The target is a sigma factor from Reyranella.

Target sequence: MTISSIALPAAPTPALCRQWYERHDISAAVGLARRHRQLVVDIAASYAANGRPCSDLIAEGQVGLMRAICRFDPDGGFCFEVCAALHVHAAIFDRVRGRAG

Starting nanobody, numbered sequentially rather than by an antibody scheme: QVQLVESGGGLVQAGGSLRLSCAASGFTLSNSGVYWYRQAPGKEREWVAAIIVYFDDTRYADSVKGRFTISRDNAKNTVYLQMNSLKPEDTAVYYCNVGYVLRTGRTENYWGQGTQVTVSA

Predicted complex (target, then binder):
Amino acid sequence: MTISSIALPAAPTPALCRQWYERHDISAAVGLARRHRQLVVDIAASYAANGRPCSDLIAEGQVGLMRAICRFDPDGGFCFEVCAALHVHAAIFDRVRGRAG
Amino acid sequence: QVQLVESGGGLVQAGGSLRLSCAASGFTLSNSGVYWYRQAPGKEREWVAAIIVYFDDTRYADSVKGRFTISRDNAKNTVYLQMNSLKPEDTAVYYCNVGYVLRTGRTENYWGQGTQVTVSA
């Protein structure tokens, strides 16, 4: 028998958002960023011609995710994943379309 | 049934103004990024302006900065593109593209049918 020391699940996303929003708990912000790493990669892939995003697109998406974490209002009526995806899209879009060099 | 309807195009003299609308039904624009594109005859489609509707966070192509303003009306589930100081080179079919984000974080993209804008010298 494998006693999975499945670590107790990290707090749910709404709880992490509340912890960050109300208490500025940096570990909650880090948890949000880690949990949504794949969301960033998936969105960046949609901007890559071959579906394989380069590290620059992923890095730009991470900036978008951090912006979402900083700006998200858990009482605003939307789930975090929607707001994060919107900011990630905007950041990557700005890189691709607005690149001045 | 998801629908996007652009409207507000027409013929205008250089220096004039038009306001385009992108109205959505079947889903909320609040969960969406809305992107205006335009395509002139014989040219590739180019991006014009964008808004993250929930945050009222806007972006503009350099060619339209200072002349165009994108805005939202959440009650009407509509995004507007106010186009001022129009030039003949703004002549194109204008399209709204909506990136609607599902609760999972996945994005679905919808396109409107386009509305013609013609700016005469």
């Amino acid at each position: 028998m494998t006693i999975s020391s499945i670590a107790l699940p990290a707090a749910p996303t709404p709880a992490l958002c509340r912890q960050w929003y109300e208490r500025h708990d940096i570990s909650a912000a880090v948890g949000l960023a880690r949990r949504h790493r794949q969301l960033v990669v998936d969105i960046a892939a949609s901007y890559a011609a071959n579906g394989r995003p380069c590290s620059d697109l992923i890095a730009e998406g991470q900036v978008g995710l951090m912006r979402a974490i900083c700006r998200f209002d858990p009482d605003g009526g939307f789930c975090f994943e929607v707001c994060a995806a919107l900011h990630v899209h905007a950041a990557i879009f700005d890189r691709v379309r607005g690149r001045a060099g | 049934q998801v629908q996007l309807v652009e409207s507000g195009g027409g013929l205008v003299q250089a220096g004039g103004s038009l306001r385009l609308s992108c109205a959505a039904s079947g889903f909320t624009l609040s969960n969406s990024g809305v992107y205006w594109y335009r395509q002139a005859p014989g040219k590739e489609r180019e991006w014009v302006a964008a808004i993250i509707v929930y945050f009222d966070d806007t972006r503009y192509a350099d060619s339209v900065k200072g002349r165009f303003t994108i805005s939202r009306d959440n009650a009407k589930n509509t995004v507007y593109l106010q186009m001022n100081s129009l030039k003949p080179e703004d002549t194109a079919v204008y399209y709204c593209n909506v990136g609607y984000v599902l609760r999972t974080g996945r994005t679905e993209n919808y396109w409107g049918q386009g509305t013609q804008v013609t700016v005469s010298a």

All structures and binding effects here are predictions from computer-generated interfaces, not measurements.

Variant Arg103→Tyr/Gly105→Glu has far lower predicted affinity than the starting design, which remains the running best. Both original CDR3 residues lightly brush the target, Arg103 at Cys79, Glu81 and Val82, and Gly105 at Leu39, Glu81 and Ala85. The variant cannot be placed reliably. A new carboxylate near target Glu81 may be repelled, but neither substitution is tested alone.

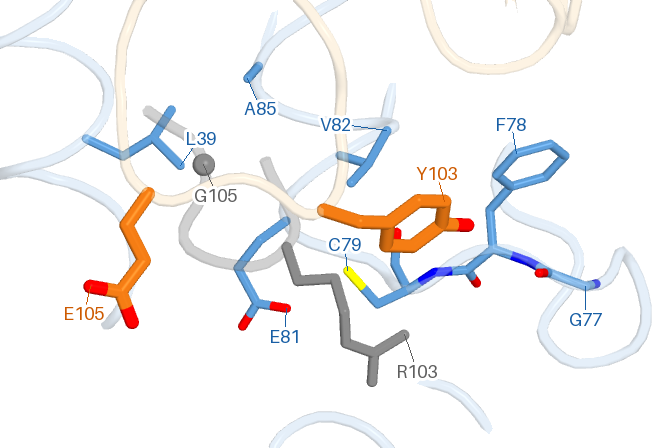
Arg103→Tyr/Gly105→Glu overlaid on the earlier pose near target Leu39, Glu81 and Val82, with old side chains gray, new ones orange and target residues blue. Throughout, dashed lines are the polar contacts of just the one model drawn; a bond that most other predictions lack is treated as absent in the text.

Thr104→Gly is predicted to destabilize the complex. This CDR3 threonine only grazes target Glu81, and glycine grazes Glu81 and Leu39, so the contacts do not explain the loss. Glycine may make the loop too flexible.

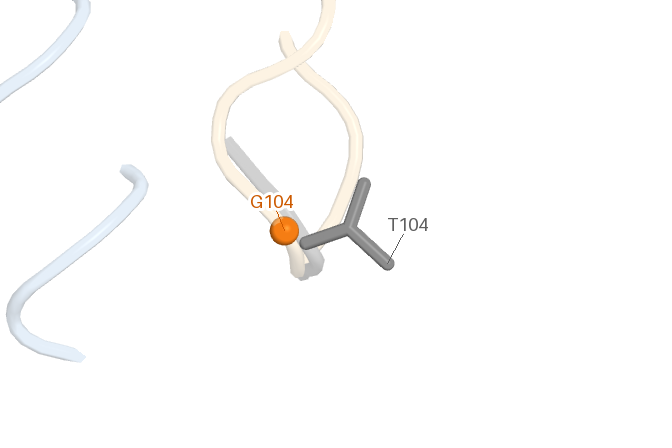
Thr104→Gly, with no target residue near enough to draw.

The modelled interface for Asn31→Thr is far worse than that of the running best. In CDR1, Asn31 rests against target Phe78 and Val82, whereas the threonine variant finds no dependable binding position. Branching next to the backbone may fit poorly here.

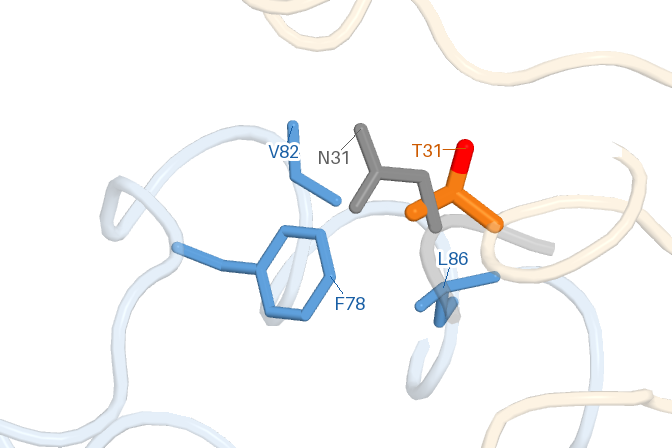
Asn31→Thr beside target Phe78, Val82 and Leu86.

For the binder carrying Phe55→Tyr, predicted association is favored, and this variant becomes the running best. The CDR2 phenylalanine lies against target Cys83 and His87. Tyrosine gives up the Cys83 contact but stays against His87 and forms a hydrogen bond with it. Adding a polar partner for the histidine while keeping an aromatic ring probably explains the gain.

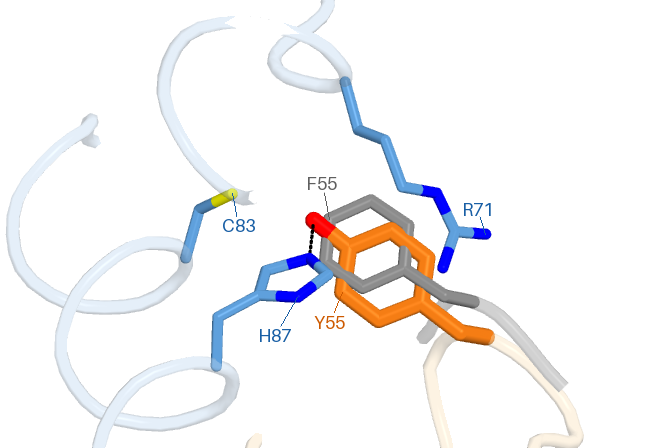
Phe55→Tyr beside target Arg71, Cys83 and His87.

Variant Leu102→Asp has much lower predicted affinity. The CDR3 leucine only skims target Val82, while aspartate holds no lasting contact and the nanobody binds in a different pose. A charge may be unwelcome beside this nonpolar patch, even where direct contact is slight.

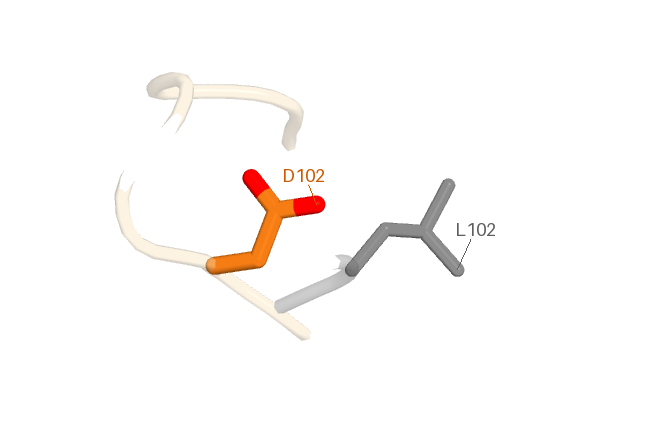
Leu102→Asp, with the old binder overlaid on the new pose and no target residue near enough to draw.

Tyr54→Arg is expected to destabilize the complex severely. Tyr54, in CDR2, sits against target Phe78 and hydrogen-bonds to the backbone of target Gly76. With arginine the pose changes, and the side chain meets target Phe93 instead. The tyrosine's contacts may help orient this version of the binder.

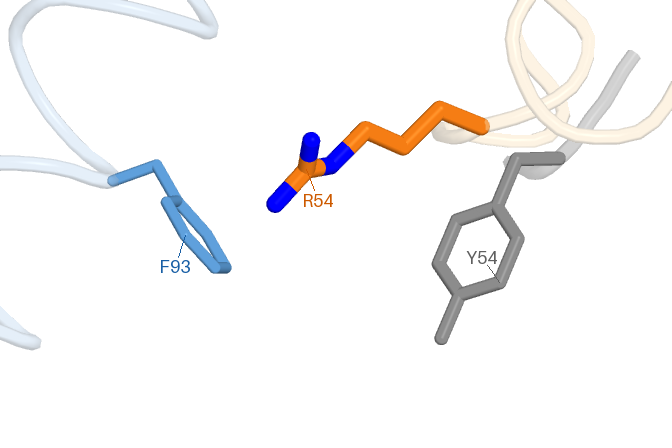
Tyr54→Arg near target Phe93, with the old binder overlaid on the new pose.

The computed interface for Gly33→Leu is better than that of the running best, and the substitution is carried forward alongside Tyr55. Glycine at this CDR1 position scarcely reaches target Leu86, but leucine settles against both Leu86 and His89. It probably fills vacant space along the target helix, burying more nonpolar surface.

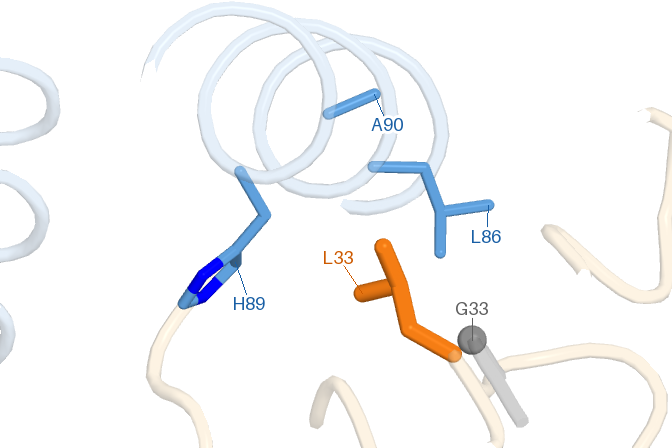
Gly33→Leu beside target Leu86, His89 and Ala90.

With Thr104→Ala/Gly105→Asn, predicted association is strongly disfavored. Originally both residues brush target Glu81, and Gly105 also lies near target Leu39, Ile43 and Ala85. The variant has no trustworthy pose. Asparagine may crowd this largely nonpolar spot, although losing the threonine could also contribute.

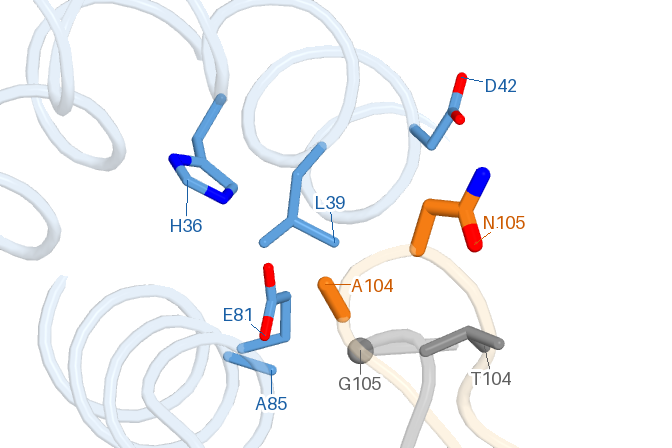
Thr104→Ala/Gly105→Asn overlaid on the earlier pose near target Leu39, Glu81 and Ala85.

Variant Ile52→Lys/Thr107→Asn has far lower computed affinity. Ile52 in CDR2 covers target Leu86 and Ala90, while Thr107 in CDR3 leans on target His89 and hydrogen-bonds to it. No convincing complex emerges once both are replaced. Lysine brings charge to a hydrophobic surface and asparagine changes the hydrogen-bonding geometry, so either could be responsible.

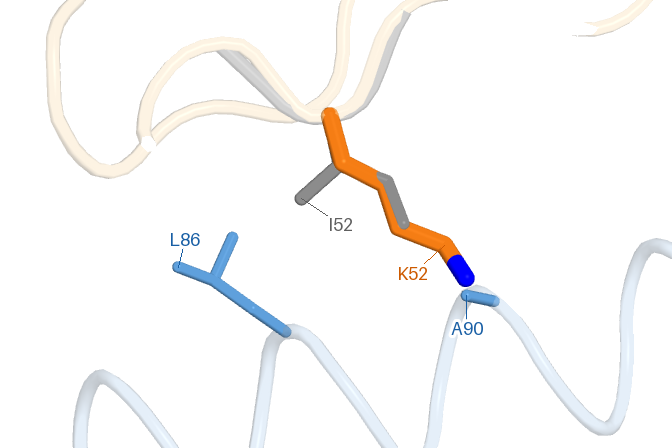
Ile52→Lys overlaid on the earlier pose near target Leu86 and Ala90.

Arg59→Gly greatly destabilizes the modelled complex. This CDR2 arginine lies against target Asp94 and forms a salt bridge with it, whereas glycine makes no persistent contact. Binder Tyr55 picks up a contact with target Cys83, but that apparently cannot make up for the lost charge pair.

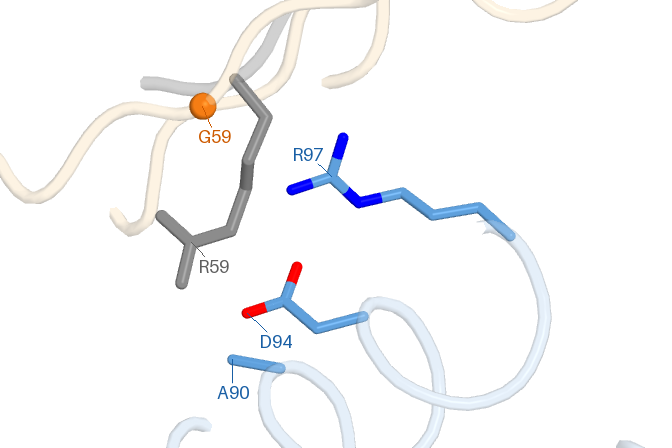
Arg59→Gly beside target Ala90, Asp94 and Arg97.

The predicted interface for Tyr35→Phe/Leu102→Thr is worse than that of the running best. Either ring at CDR1 position 35 meets target Phe93, and either residue at position 102 just reaches target Val82. These unchanged contacts leave the loss unexplained, and it cannot be assigned to one substitution.

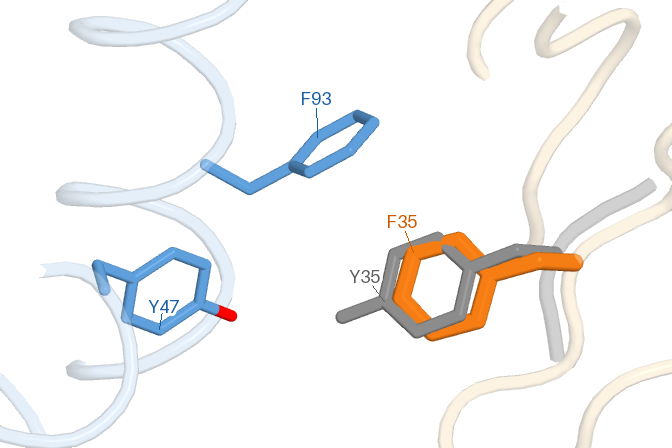
Tyr35→Phe beside target Tyr47 and Phe93.

For the binder carrying Ile52→Val/Tyr54→Leu, association is predicted to be favored, and both substitutions join the running best. The smaller valine keeps target Leu86 but lets go of Ala90. Leucine loses the hydrogen bond to target Gly76, keeps Phe78 and gains Leu86. Together they may fit more snugly around target Leu86, though neither can be credited alone.

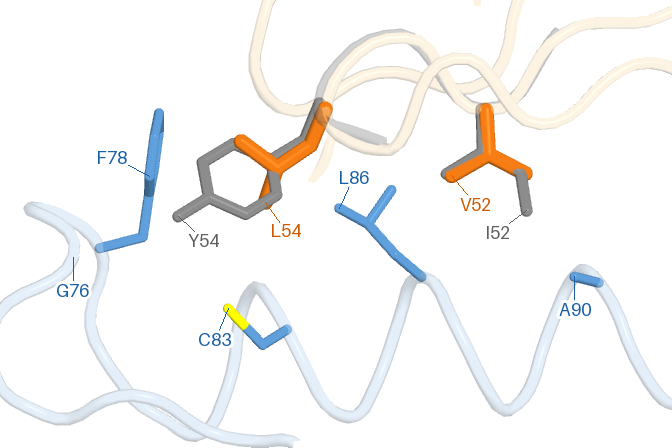
Ile52→Val/Tyr54→Leu beside target Gly76, Phe78, Leu86 and Ala90.

Variant Leu54→Met/Gly105→Leu has much lower expected affinity. Methionine keeps target Phe78 and Leu86 and adds Cys83, while Leu105 presses on target Leu39, Glu81 and Val82, in a region glycine only skimmed. Elsewhere, binder Leu33 gains target Ala90, but binder Val52 and Tyr55 both lose target Leu86. The added bulk may shift CDR2, so that new contacts come at the expense of more useful ones.

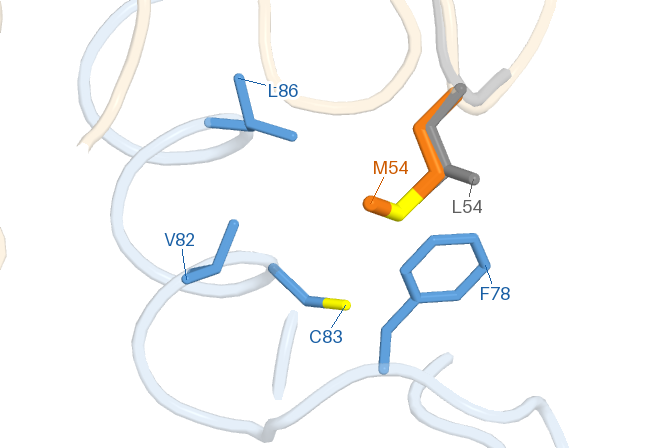
Leu54→Met beside target Phe78, Cys83 and Leu86.

Asn31→Pro/Leu54→Phe is predicted to destabilize the complex greatly. Proline keeps target Phe78 and adds Val82, and phenylalanine meets target Phe78 and Leu86 as leucine did. In CDR3, however, Val101 loses target Ala85. A constrained CDR1 backbone or the larger ring may disturb how the loops sit together.

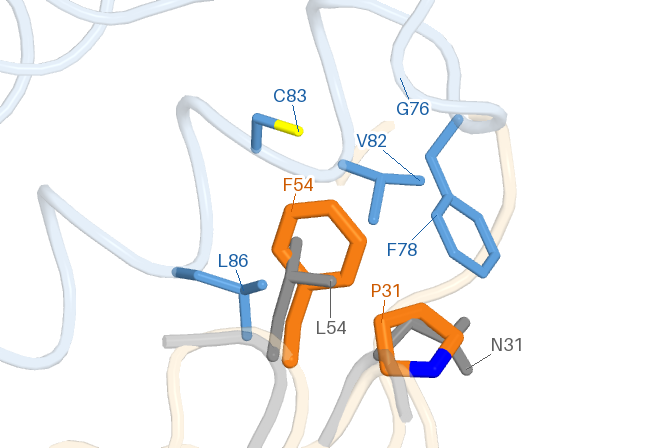
Asn31→Pro/Leu54→Phe beside target Phe78, Val82 and Leu86.

The modelled interface for Gly105→Ser is far worse than that of the running best. Glycine lightly touches target Leu39, Ile43, Glu81 and Ala85, and with serine the binder can no longer be placed with confidence. Here position 105 changes alone, and even a small side chain is costly. The loop may need glycine's size or backbone freedom, which also fits the paired variants carrying glutamate, asparagine or leucine there.

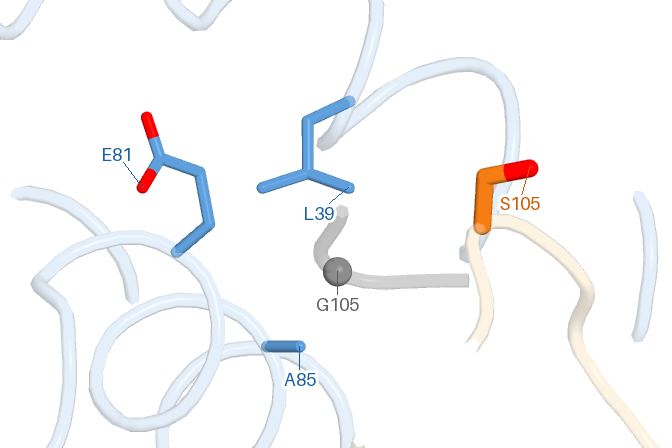
Gly105→Ser overlaid on the earlier pose near target Leu39, Glu81 and Ala85.

With Asn31→Leu, computed association is disfavored. Leucine retains target Phe78 and adds Val82, and binder Leu33 gains target Ala90. Meanwhile, target His89 trades its hydrogen bond with binder Thr107 for one with the backbone of binder Gly105. This rearrangement may cost more than the extra nonpolar contact returns.

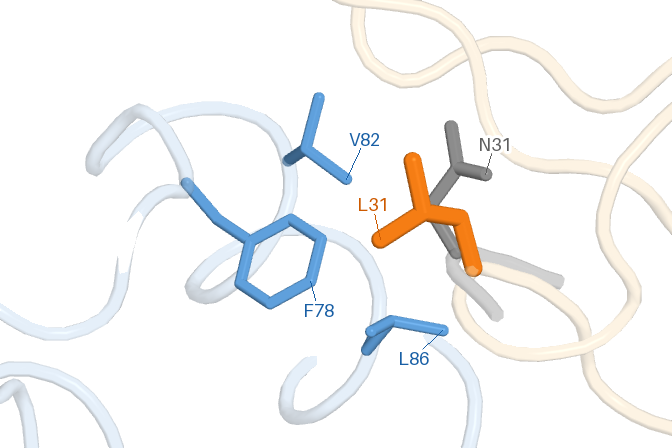
Asn31→Leu beside target Phe78, Val82 and Leu86.

Variant Leu54→Arg/Tyr100→Arg has predicted affinity similar to that of the running best and is not carried forward. Arg54 keeps leucine's contacts with target Phe78 and Leu86, presumably through its hydrocarbon stem, and neither residue at CDR3 position 100 engages the target consistently. Binder Asn31 loses target Phe78, and binder Tyr55 loses its hydrogen bond to target His87. Arginine at 54 fared much worse earlier, so its effect seems to depend on the other residues in the binder.

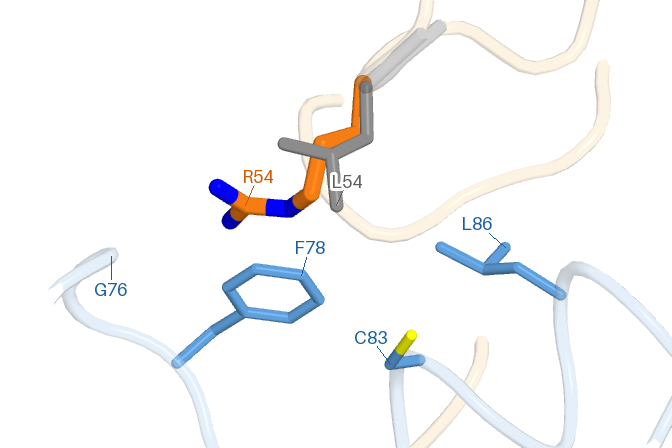
Leu54→Arg beside target Phe78, Cys83 and Leu86.

The best design overall carries Gly33→Leu/Ile52→Val/Tyr54→Leu/Phe55→Tyr. It is predicted to bind far better than the starting nanobody, with a confidently modelled interface.

Final sequence: QVQLVESGGGLVQAGGSLRLSCAASGFTLSNSLVYWYRQAPGKEREWVAAIVVLYDDTRYADSVKGRFTISRDNAKNTVYLQMNSLKPEDTAVYYCNVGYVLRTGRTENYWGQGTQVTVSA

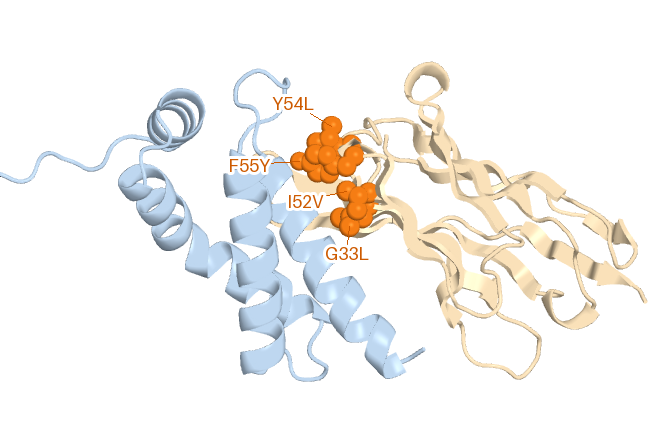
The final complex, with the target pale blue, the binder pale orange and the side chains that differ from the start as orange spheres.

The predictions favor a binder that covers target Leu86 and its neighbors with moderately sized aliphatic side chains: Leu33, Val52, Leu54 and Val101. Binder Tyr35 and framework Trp47 supply aromatic contacts with target Phe93, although neither Trp47 nor Val101 is varied here. Around this nonpolar surface, the favored polar pairs are binder Tyr55 with target His87, binder Thr107 with target His89, and binder Arg59 with target Asp94.

The predictions also favor keeping binder Asn31 beside target Phe78, and Leu102, Thr104 and Gly105 in CDR3 despite their light contacts. They argue against removing the salt bridge, placing a negative charge at binder position 102, or adding a side chain at 105. Extra contacts appear to help when they fill vacant space, as at position 33, but they do not by themselves make a better modelled interface.